Q: Which surface of the target, a histidine phosphatase family protein from Bacteroidota, does this minibinder cover?

Target sequence, possibly a single domain: MKTLTLVRHAKSAPASIGQNDFDRPLNEKGLIDATVMAQRIAGRNIPINLFVCSPALRAMQTCKAFCDVYNFDIANIVSVKKLYNAHRIVFYDIVEELNNAIDHIALFAHNPGITQFINDLVPQFSVDNMPTCGVMSVAINTKTWAKFEAAEKQLLVFDYPKNMQNL

Starting binder: RSPRDLSPADRARIDAGVARFRAEIERIMGGRLPPDDVDRLASKFRRRHVYSGEPEVTEALVEATLAEFEPIVRALQ

Co-folded model of the target and the binder:
């Protein structure tokens, strides 16, 4: 059994003058939300053994907050250039190339591609838009990541900072 | 278009094309491609039909997909 956890980066600051999109950091709310959401997902016993991340600063900051909560060494984060503003198809390509020895993987990426991708995964599940710091985890009935697309999937969690279930 | 939006007839047609694509890979490579690479190539072929907007699997589309990946496949021989 494999699991995939998908995270849209947390809320970011607007670009400063001369700052490119790639270097836009999380704002203060985004930093708080990233830790809060990591704590919620860890509290649900969602396993993560490898963190795979867009190199954009806002995604990396979100990922590092999850790593801190999971006690994962941030030096071992796998930065994947193709995840930066990735289209839906790129997510499948990345997942299918994952090491079969690692069963529990989190991806940190961006809209709109992440919304398109998560809406493919589980029957009867869809959202109009993945919220900032939204998290979806699925269990995947496969022994190999190469069979990810066709494999049966079950929703484990879908959660986000303003989810009314936690108020 | 999401894979979930395909009619049963379209799914069956795409599945048949994927099976034909796998058979062509096995014929060309003589079983030398690792099973995971066969699965990855088959999934890429399937996504070409679902996300590129091609509604039918044709022999020409199978050949074009194989030619697109041929340098990778030959490097593994």
């Amino acid at each position: 059994m494999k699991t995939l956890t998908l995270v849209r980066h947390a809320k970011s600051a607007p670009a400063s003058i001369g700052q490119n999109d790639f270097d836009r950091p999380l704002n203060e709310k985004g930093l708080i939300d990233a830790t809060v959401m990591a704590q919620r997902i860890a509290g649900r016993n969602i396993p993560i053994n490898l963190f795979v991340c867009s190199p954009a600063l806002r995604a990396m900051q979100t990922c590092k907050a999850f790593c801190d909560v999971y006690n994962f060494d941030i030096a071992n984060i796998v930065s994947v250039k193709k995840l930066y503003n990735a289209h839906r198809i790129v997510f499948y390509d990345i997942v299918e190339e994952l090491n079969n020895a690692i069963d529990h993987i989190a991806l940190f990426a961006h809209n709109p591609g992440i919304t398109q991708f998560i809406n493919d995964l589980v029957p009867q599940f869809s959202v109009d838009n993945m919220p900032t710091c939204g998290v979806m985890s699925v269990a995947i009935n496969t022994k190999t990541w190469a069979k990810f697309e066709a494999a049966e999937k079950q929703l484990l969690v879908f959660d986000y900072p303003k989810n009314m279930q936690n108020l | 278009r999401s894979p979930r939006d395909l009619s049963p007839a379209d799914r069956a047609r795409i599945d048949a094309g994927v099976a034909r694509f796998r058979a062509e890979i096995e014929r060309i490579m003589g079983g030398r491609l690792p099973p995971d690479d066969v699965d990855r190539l088959a999934s890429k072929f399937r996504r070409r039909h679902v996300y590129s907007g091609e509604p039918e699997v044709t022999e020409a589309l199978v050949e074009a997909t194989l030619a697109e990946f041929e340098p990778i496949v030959r490097a593994l021989q």

A: It covers a largely acidic patch including Asp93, Glu96, Glu97, Asp120 and Glu149, along with neighbouring loops. The binder approaches with its second helix and N-terminal loop. All structures and binding outcomes here are computed, and none has been measured. Each design is compared with the incumbent, the best so far, and replaces it only by doing better.

Q: What happens with R4P and R40L?

A: Predicted affinity falls sharply, and no reliable complex emerges. In the starting binder, Arg4 hydrogen-bonds to the target backbone at Asn119, Val122 and Phe125, while Arg40 bonds to the backbone of Glu96 and forms a salt bridge with Glu97. Neither proline nor leucine can supply those interactions, so either change could be responsible.

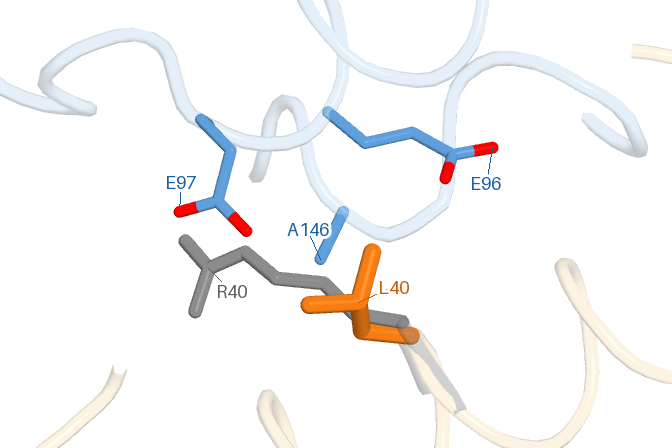
R40L is overlaid on the starting pose near Glu96, Glu97 and Ala146, with the old side chain gray, the new one orange and target residues blue. These views use one predicted model apiece and draw its polar contacts as dashes; the text goes by what most predictions agree on, which may be fewer bonds.

Q: How about R4E, D36W and R47Q?

A: This is a much poorer predicted binder, with no dependable pose. Glu4 cannot donate arginine's hydrogen bonds, and tryptophan is far bulkier than Asp36, which bonds to the target's Asn100. Neutral glutamine cannot keep Arg47's salt bridges to the target's Asp93, Glu96 and Glu149. Any of these could contribute.

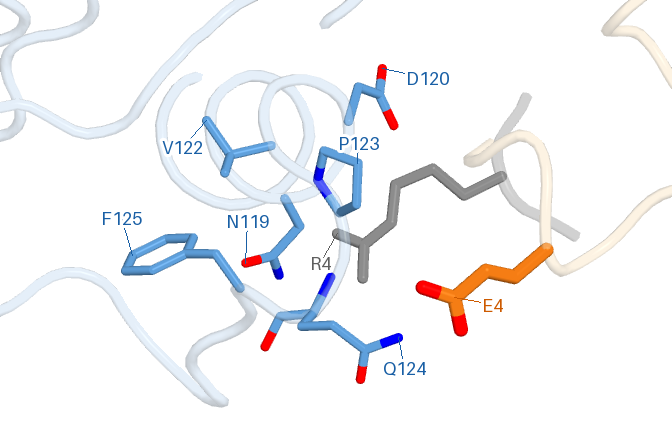
R4E is overlaid on the starting pose beside target residues Asn119, Asp120, Val122 and Phe125.

Q: And R4K with L76Y?

A: The pair is predicted to improve binding and becomes the incumbent. Lys4 keeps the bonds to the target backbone and still rests against Asp120, consistent with its amine replacing arginine as a positively charged donor. Position 76, in the binder's third helix, makes no lasting target contact as either residue. The contacts do not reveal which change helps.

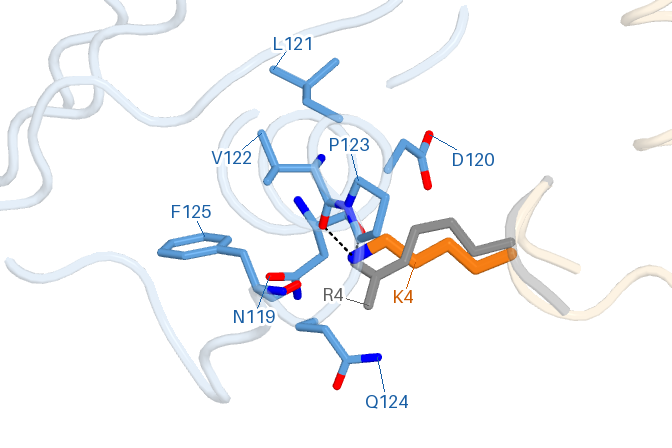
R4K is shown with the target stretch from Asn119 to Phe125.

Q: What do K4R, D39E and E54P do?

A: They bring a large predicted loss. The restored Arg4 bonds only to the target's Val122, and the binder's Ser2 loses its bond to Asp120. Glu39 still lies against the target's Ala146 and Lys147, while loop position 54 stays off the interface. Arginine made the fuller set of bonds in the starting design, so the accompanying changes may be disturbing its placement.

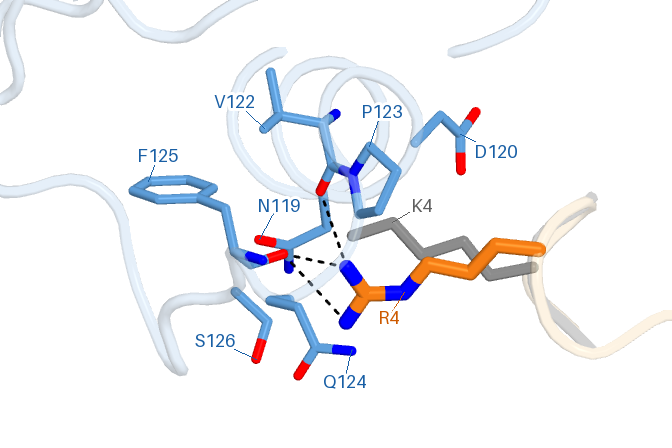
K4R is shown near target residues Asn119, Asp120, Val122 and Phe125.

Q: What about A75R alone?

A: Predicted affinity rises, and Arg75 is carried forward alongside Lys4 and Tyr76. Neither alanine nor arginine at this third-helix position touches the target consistently. Elsewhere, the binder's Tyr51 gains a hydrogen bond to Glu149, and its Val73 settles against Glu97. The benefit seems indirect, perhaps from helix positioning or added positive charge near an acidic surface.

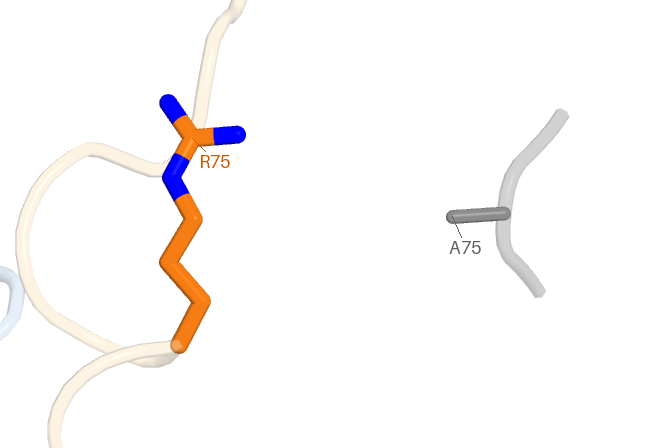
A75R is shown with the old binder overlaid on the new pose and no target residue near enough to draw.

Q: How do D39F, E70Q and Q77H fare?

A: Together they are predicted to impair binding severely. Phe39 still touches the target's Ala146 and Lys147 but cannot form aspartate's salt bridge. Gln70 gives up a salt bridge to the target's Lys82, and His77 loses contact with Asn99. The binder's Arg40 also loses its pairing with Glu97. The shedding of charge pairs may matter, though no single change is isolated.

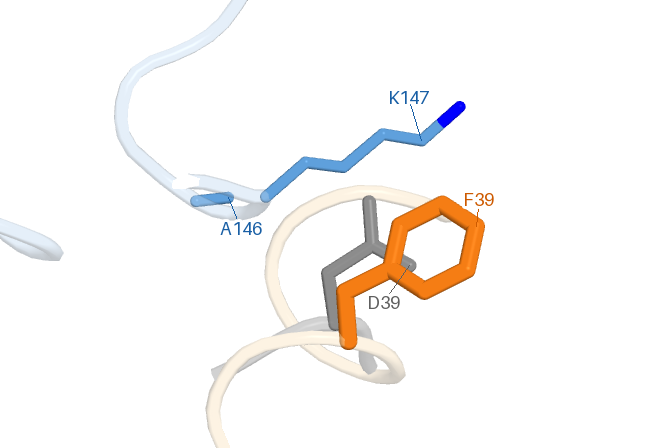
D39F is shown beside the target's Ala146 and Lys147.

Q: What is the effect of D5G?

A: It is predicted to be deleterious. Position 5 has no stable target contact before or after, yet the binder shifts. Its Ser2, Tyr51 and Val73 lose their respective contacts with Asp120, Glu149 and Glu97, and Tyr51 now leans on the target's Arg88 and Ile89. Glycine may loosen the loop that presents Lys4.

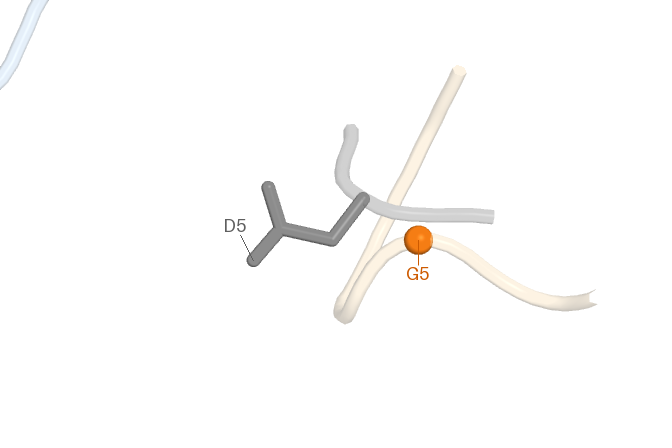
D5G is shown with no target residue close enough to include.

Q: And P3L with D39E?

A: The result is a poorer predicted binder. In the N-terminal loop, Pro3 rests on the target's Asp120, whereas Leu3 lies against Tyr92 and Glu149. Glu39 keeps its packing but loses the salt bridge to the target's Lys147. The binder's Tyr51 and Val73 also let go of Glu149 and Glu97. The two changes cannot be separated here.

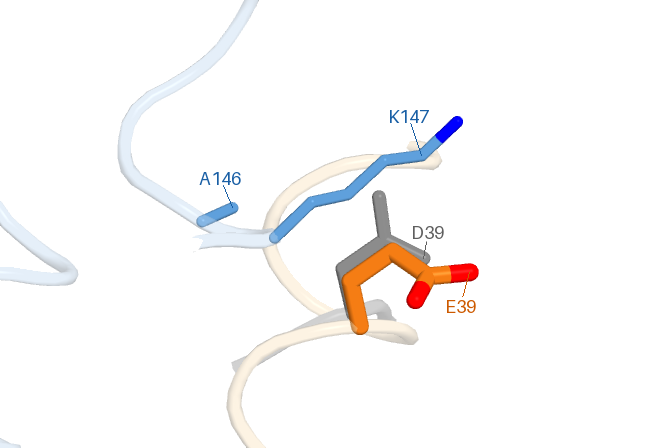
D39E is shown next to target residues Ala146 and Lys147.

Q: What comes of K4Q, R40G and P71I?

A: Predicted affinity drops steeply, and the binder cannot be placed with confidence. Gln4 lacks lysine's charge, while Gly40 removes the side chain that engages the target's Glu96, Glu97 and Ala146 and may destabilize the second helix. Pro71 only grazes the target's Glu97, so the lost basic residues are the likelier causes.

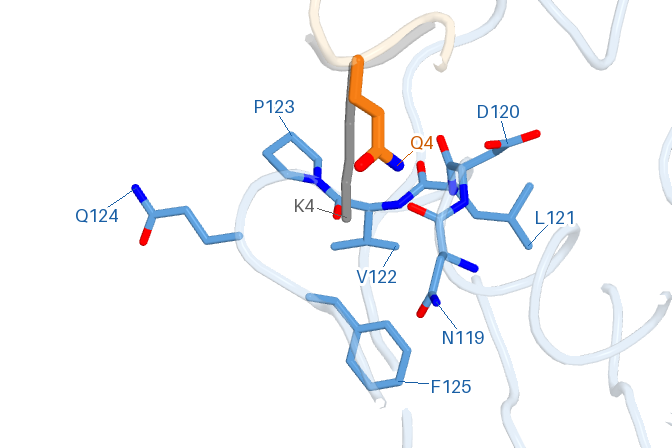
K4Q is overlaid on the incumbent's pose beside the target stretch from Asn119 to Phe125.

Q: How does P3L do with F21L?

A: That combination gives a predicted loss. Leu3 again trades the target's Asp120 for Tyr92 and Glu149. The binder's Arg46 gains a salt bridge to Glu149, while Tyr51 loses its bond there. Position 21, in the first helix, stays clear of the target, but could act through the binder's fold.

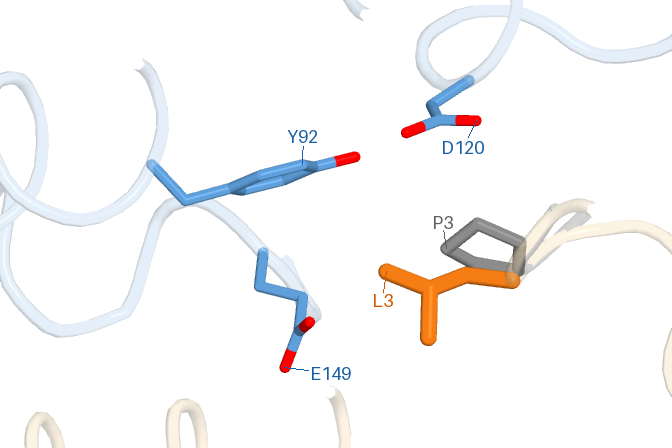
P3L is shown with the target's Tyr92, Asp120 and Glu149.

Q: What does D39E do by itself?

A: It is predicted to be neutral, and the incumbent stays. The longer acid still packs against the target's Ala146 and Lys147, without the salt bridge. That bridge therefore looks dispensable, and D39E alone does not account for the predicted losses in the combinations containing it.

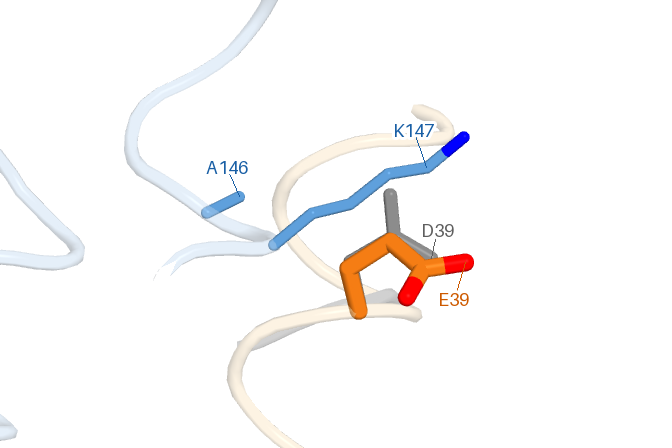
The single change D39E is shown beside the target's Ala146 and Lys147.

Q: And F21L by itself?

A: Predicted affinity falls. Neither side chain has a persistent target contact, but the binder's Tyr51 loses its bond to Glu149 and Val73 leaves Glu97. The smaller leucine may support the binder's helices less well. This change could be enough to explain the predicted loss when paired with P3L.

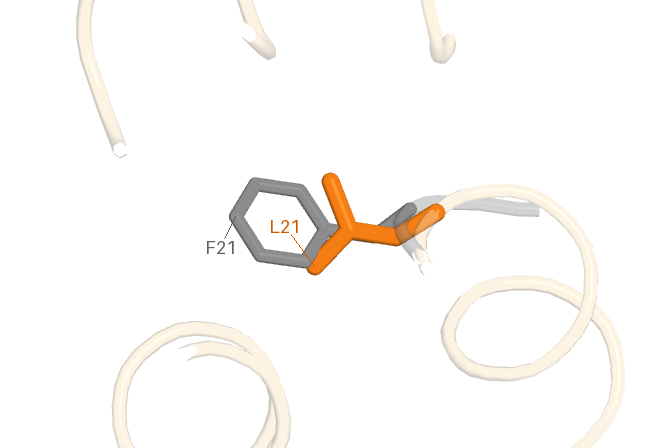
F21L is shown with no target residue within drawing range.

Q: What about P3R and P71R?

A: They make a far poorer predicted binder. Arg3 leaves the target's Asp120 and forms a salt bridge with Glu149, while Arg71 makes no lasting contact. The binder's Tyr51 moves from Glu149 to Arg88, Ile89 and Asp120, and Val73 loses Glu97. These exchanges do not clearly explain so large an effect, but extra positive charge is evidently no guarantee of a predicted gain.

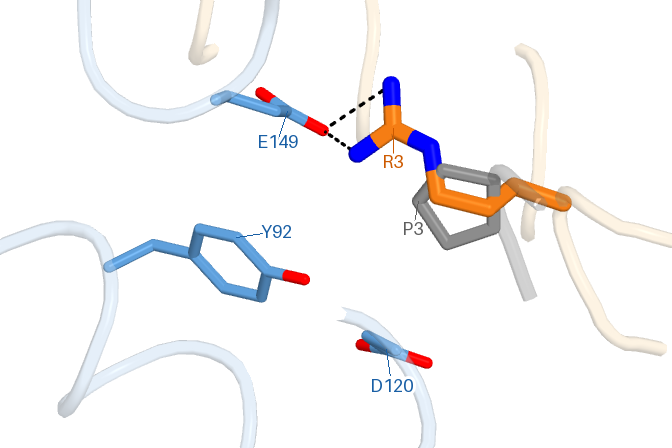
P3R is shown among target residues Tyr92, Asp120 and Glu149.

Q: What happens with R40E?

A: This single change is predicted to be strongly deleterious, leaving no trustworthy pose. The binder's Arg40 bonds to the backbone of Glu96, pairs with Glu97 and packs against Ala146. Glutamate cannot donate that bond and would bring negative charge toward the target's acids. Together with the leucine and glycine designs, this suggests that Arg40 is an anchor.

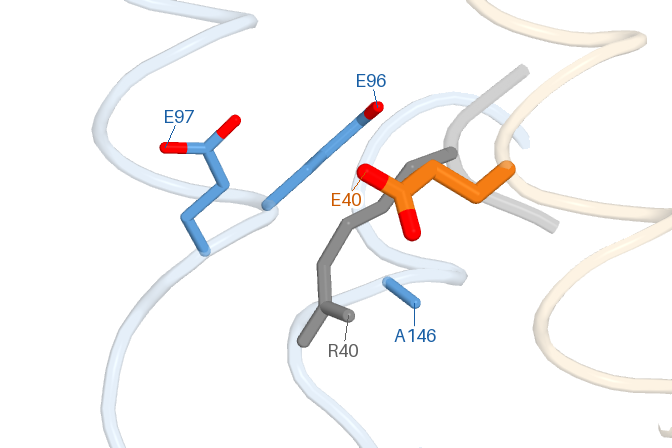
R40E is overlaid on the incumbent's pose near the target's Glu96, Glu97 and Ala146.

Q: How do S43G, K44L and E70Q compare?

A: They are predicted to impair binding. Position 43 only brushes the target as either serine or glycine, and Leu44 loses lysine's faint contact with the target's Asp93. Gln70 again forfeits the salt bridge to the target's Lys82. That lost bridge, less charge attraction or a glycine-weakened second helix could each contribute.

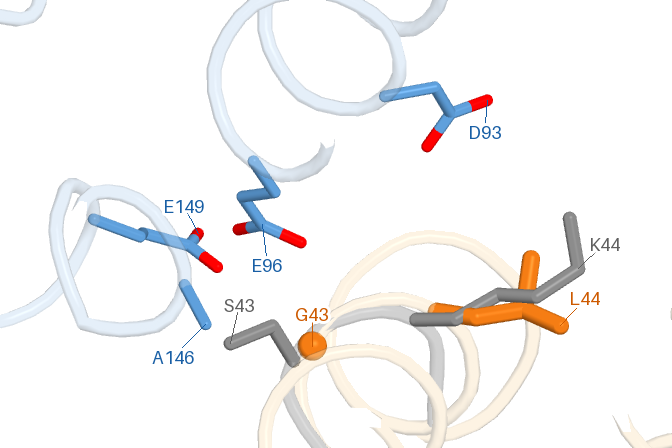
S43G and K44L are shown with target residues Asp93, Glu96, Ala146 and Glu149.

Q: And D36S, Y51H and E70Q?

A: The predicted loss is large. Ser36 loses aspartate's hydrogen bond to the target's Asn100, His51 loses tyrosine's bond to Glu149, and Gln70 lacks the Lys82 bridge. The binder shifts, bringing its Lys44 near the like-charged Lys82 and pulling its Asp39 off Ala146 and Lys147. The shorter side chains at either end of the second helix may no longer hold it in register.

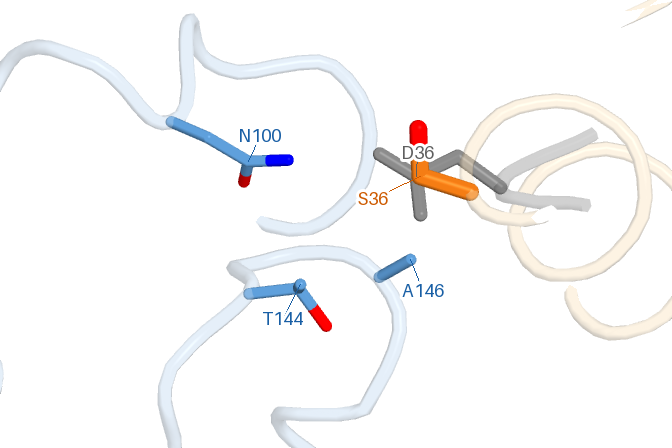
D36S is shown near the target's Asn100, Thr144 and Ala146.

Q: What do P3L, H49L and P71A give?

A: They give a much better predicted binder, which becomes the incumbent. Leu3 packs against the target's Tyr92 and Glu149, while Leu49 and Ala71 have no regular target contact. The pose shifts: the binder's Ser43 and Arg46 engage Glu149, and Lys4 packs against Asp120, although Ser2 and Tyr51 lose hydrogen bonds.

Leucine suits an aromatic neighbour, but it makes the same contacts in earlier designs with predicted losses. Leu49 and Ala71 might help by stabilizing their helices. The credit belongs to the combination.

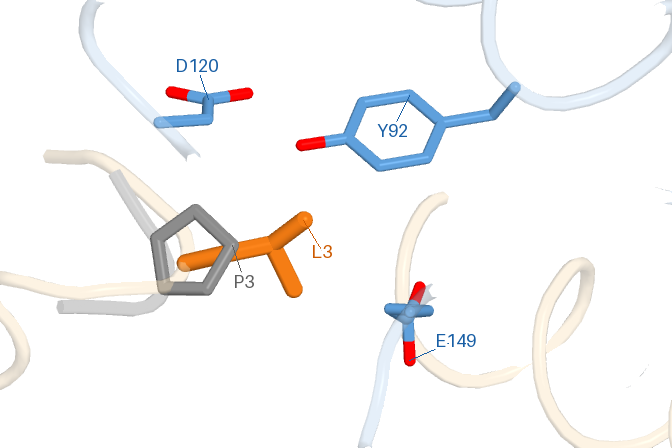
P3L is shown beside target residues Tyr92, Asp120 and Glu149.

Q: What about D36F, S43K and R47N?

A: Predicted affinity plunges, with no credible bound arrangement. Phe36 cannot keep the side-chain hydrogen bond to the target's Asn100, and Lys43 may crowd the spot where serine meets Glu149. Short, neutral Asn47 cannot reproduce arginine's salt bridges and is unlikely to match its packing on the target's Ile89 and Tyr92. Their individual shares are unknown.

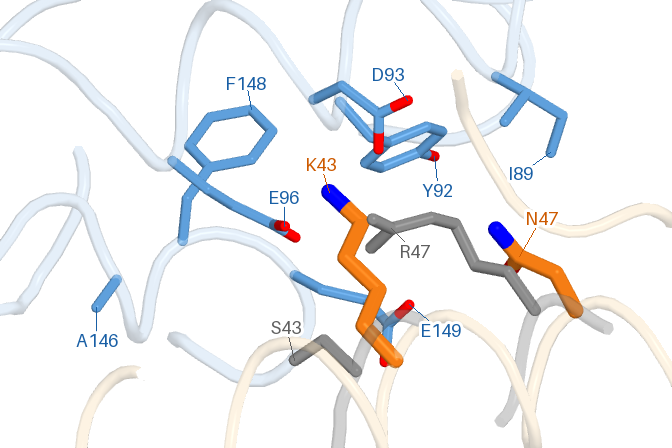
R47N and S43K are overlaid on the incumbent's pose near the target's Tyr92, Asp93, Glu96 and Glu149.

Q: Which design is best overall?

A: The one carrying P3L, R4K, H49L, P71A, A75R and L76Y. It is a far better predicted binder than the start, with a confidently modelled interface.

Its sequence: RSLKDLSPADRARIDAGVARFRAEIERIMGGRLPPDDVDRLASKFRRRLVYSGEPEVTEALVEATLAEFEAIVRRYQ

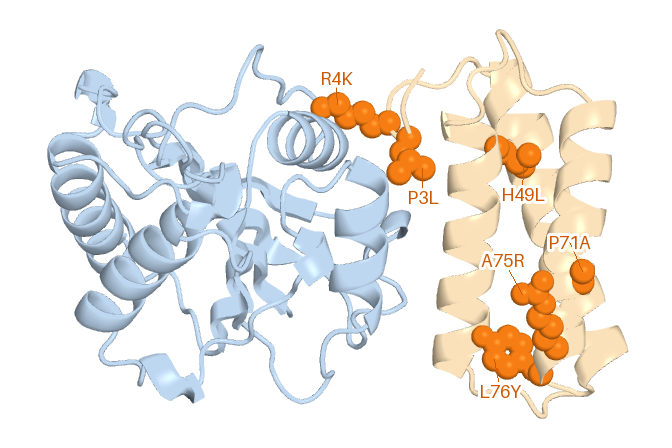
The whole final complex is shown with the target pale blue, the binder pale orange and side chains that differ from the start as orange spheres.

Q: What does this target want from a binder?

A: The predictions favor well-placed basic side chains on the binder's second helix: Arg40 against the target's Glu96 and Glu97, and Arg47 among Asp93, Glu96 and Glu149, supported by Lys44 and Arg46. Position 4 appears to need a positively charged donor for the backbone of the target's Asn119, Val122 and Phe125, with lysine in the best design.

Around these, the favored binder has Asp36 bonding to Asn100, either acid at 39 beside Lys147, a small Ser43 at Glu149, and Tyr51 against Arg88 and Ile89. Leu3 against Tyr92 is favored only in combination with Leu49 and Ala71. Away from the interface, the predictions support Arg75 and keeping Phe21 and Asp5.

They argue most clearly against an acid at binder position 40. Removing the positive charge at 4 or 47, placing bulky aromatics at 36 and neutralizing Glu70 also look unfavorable, though those changes appear only alongside others.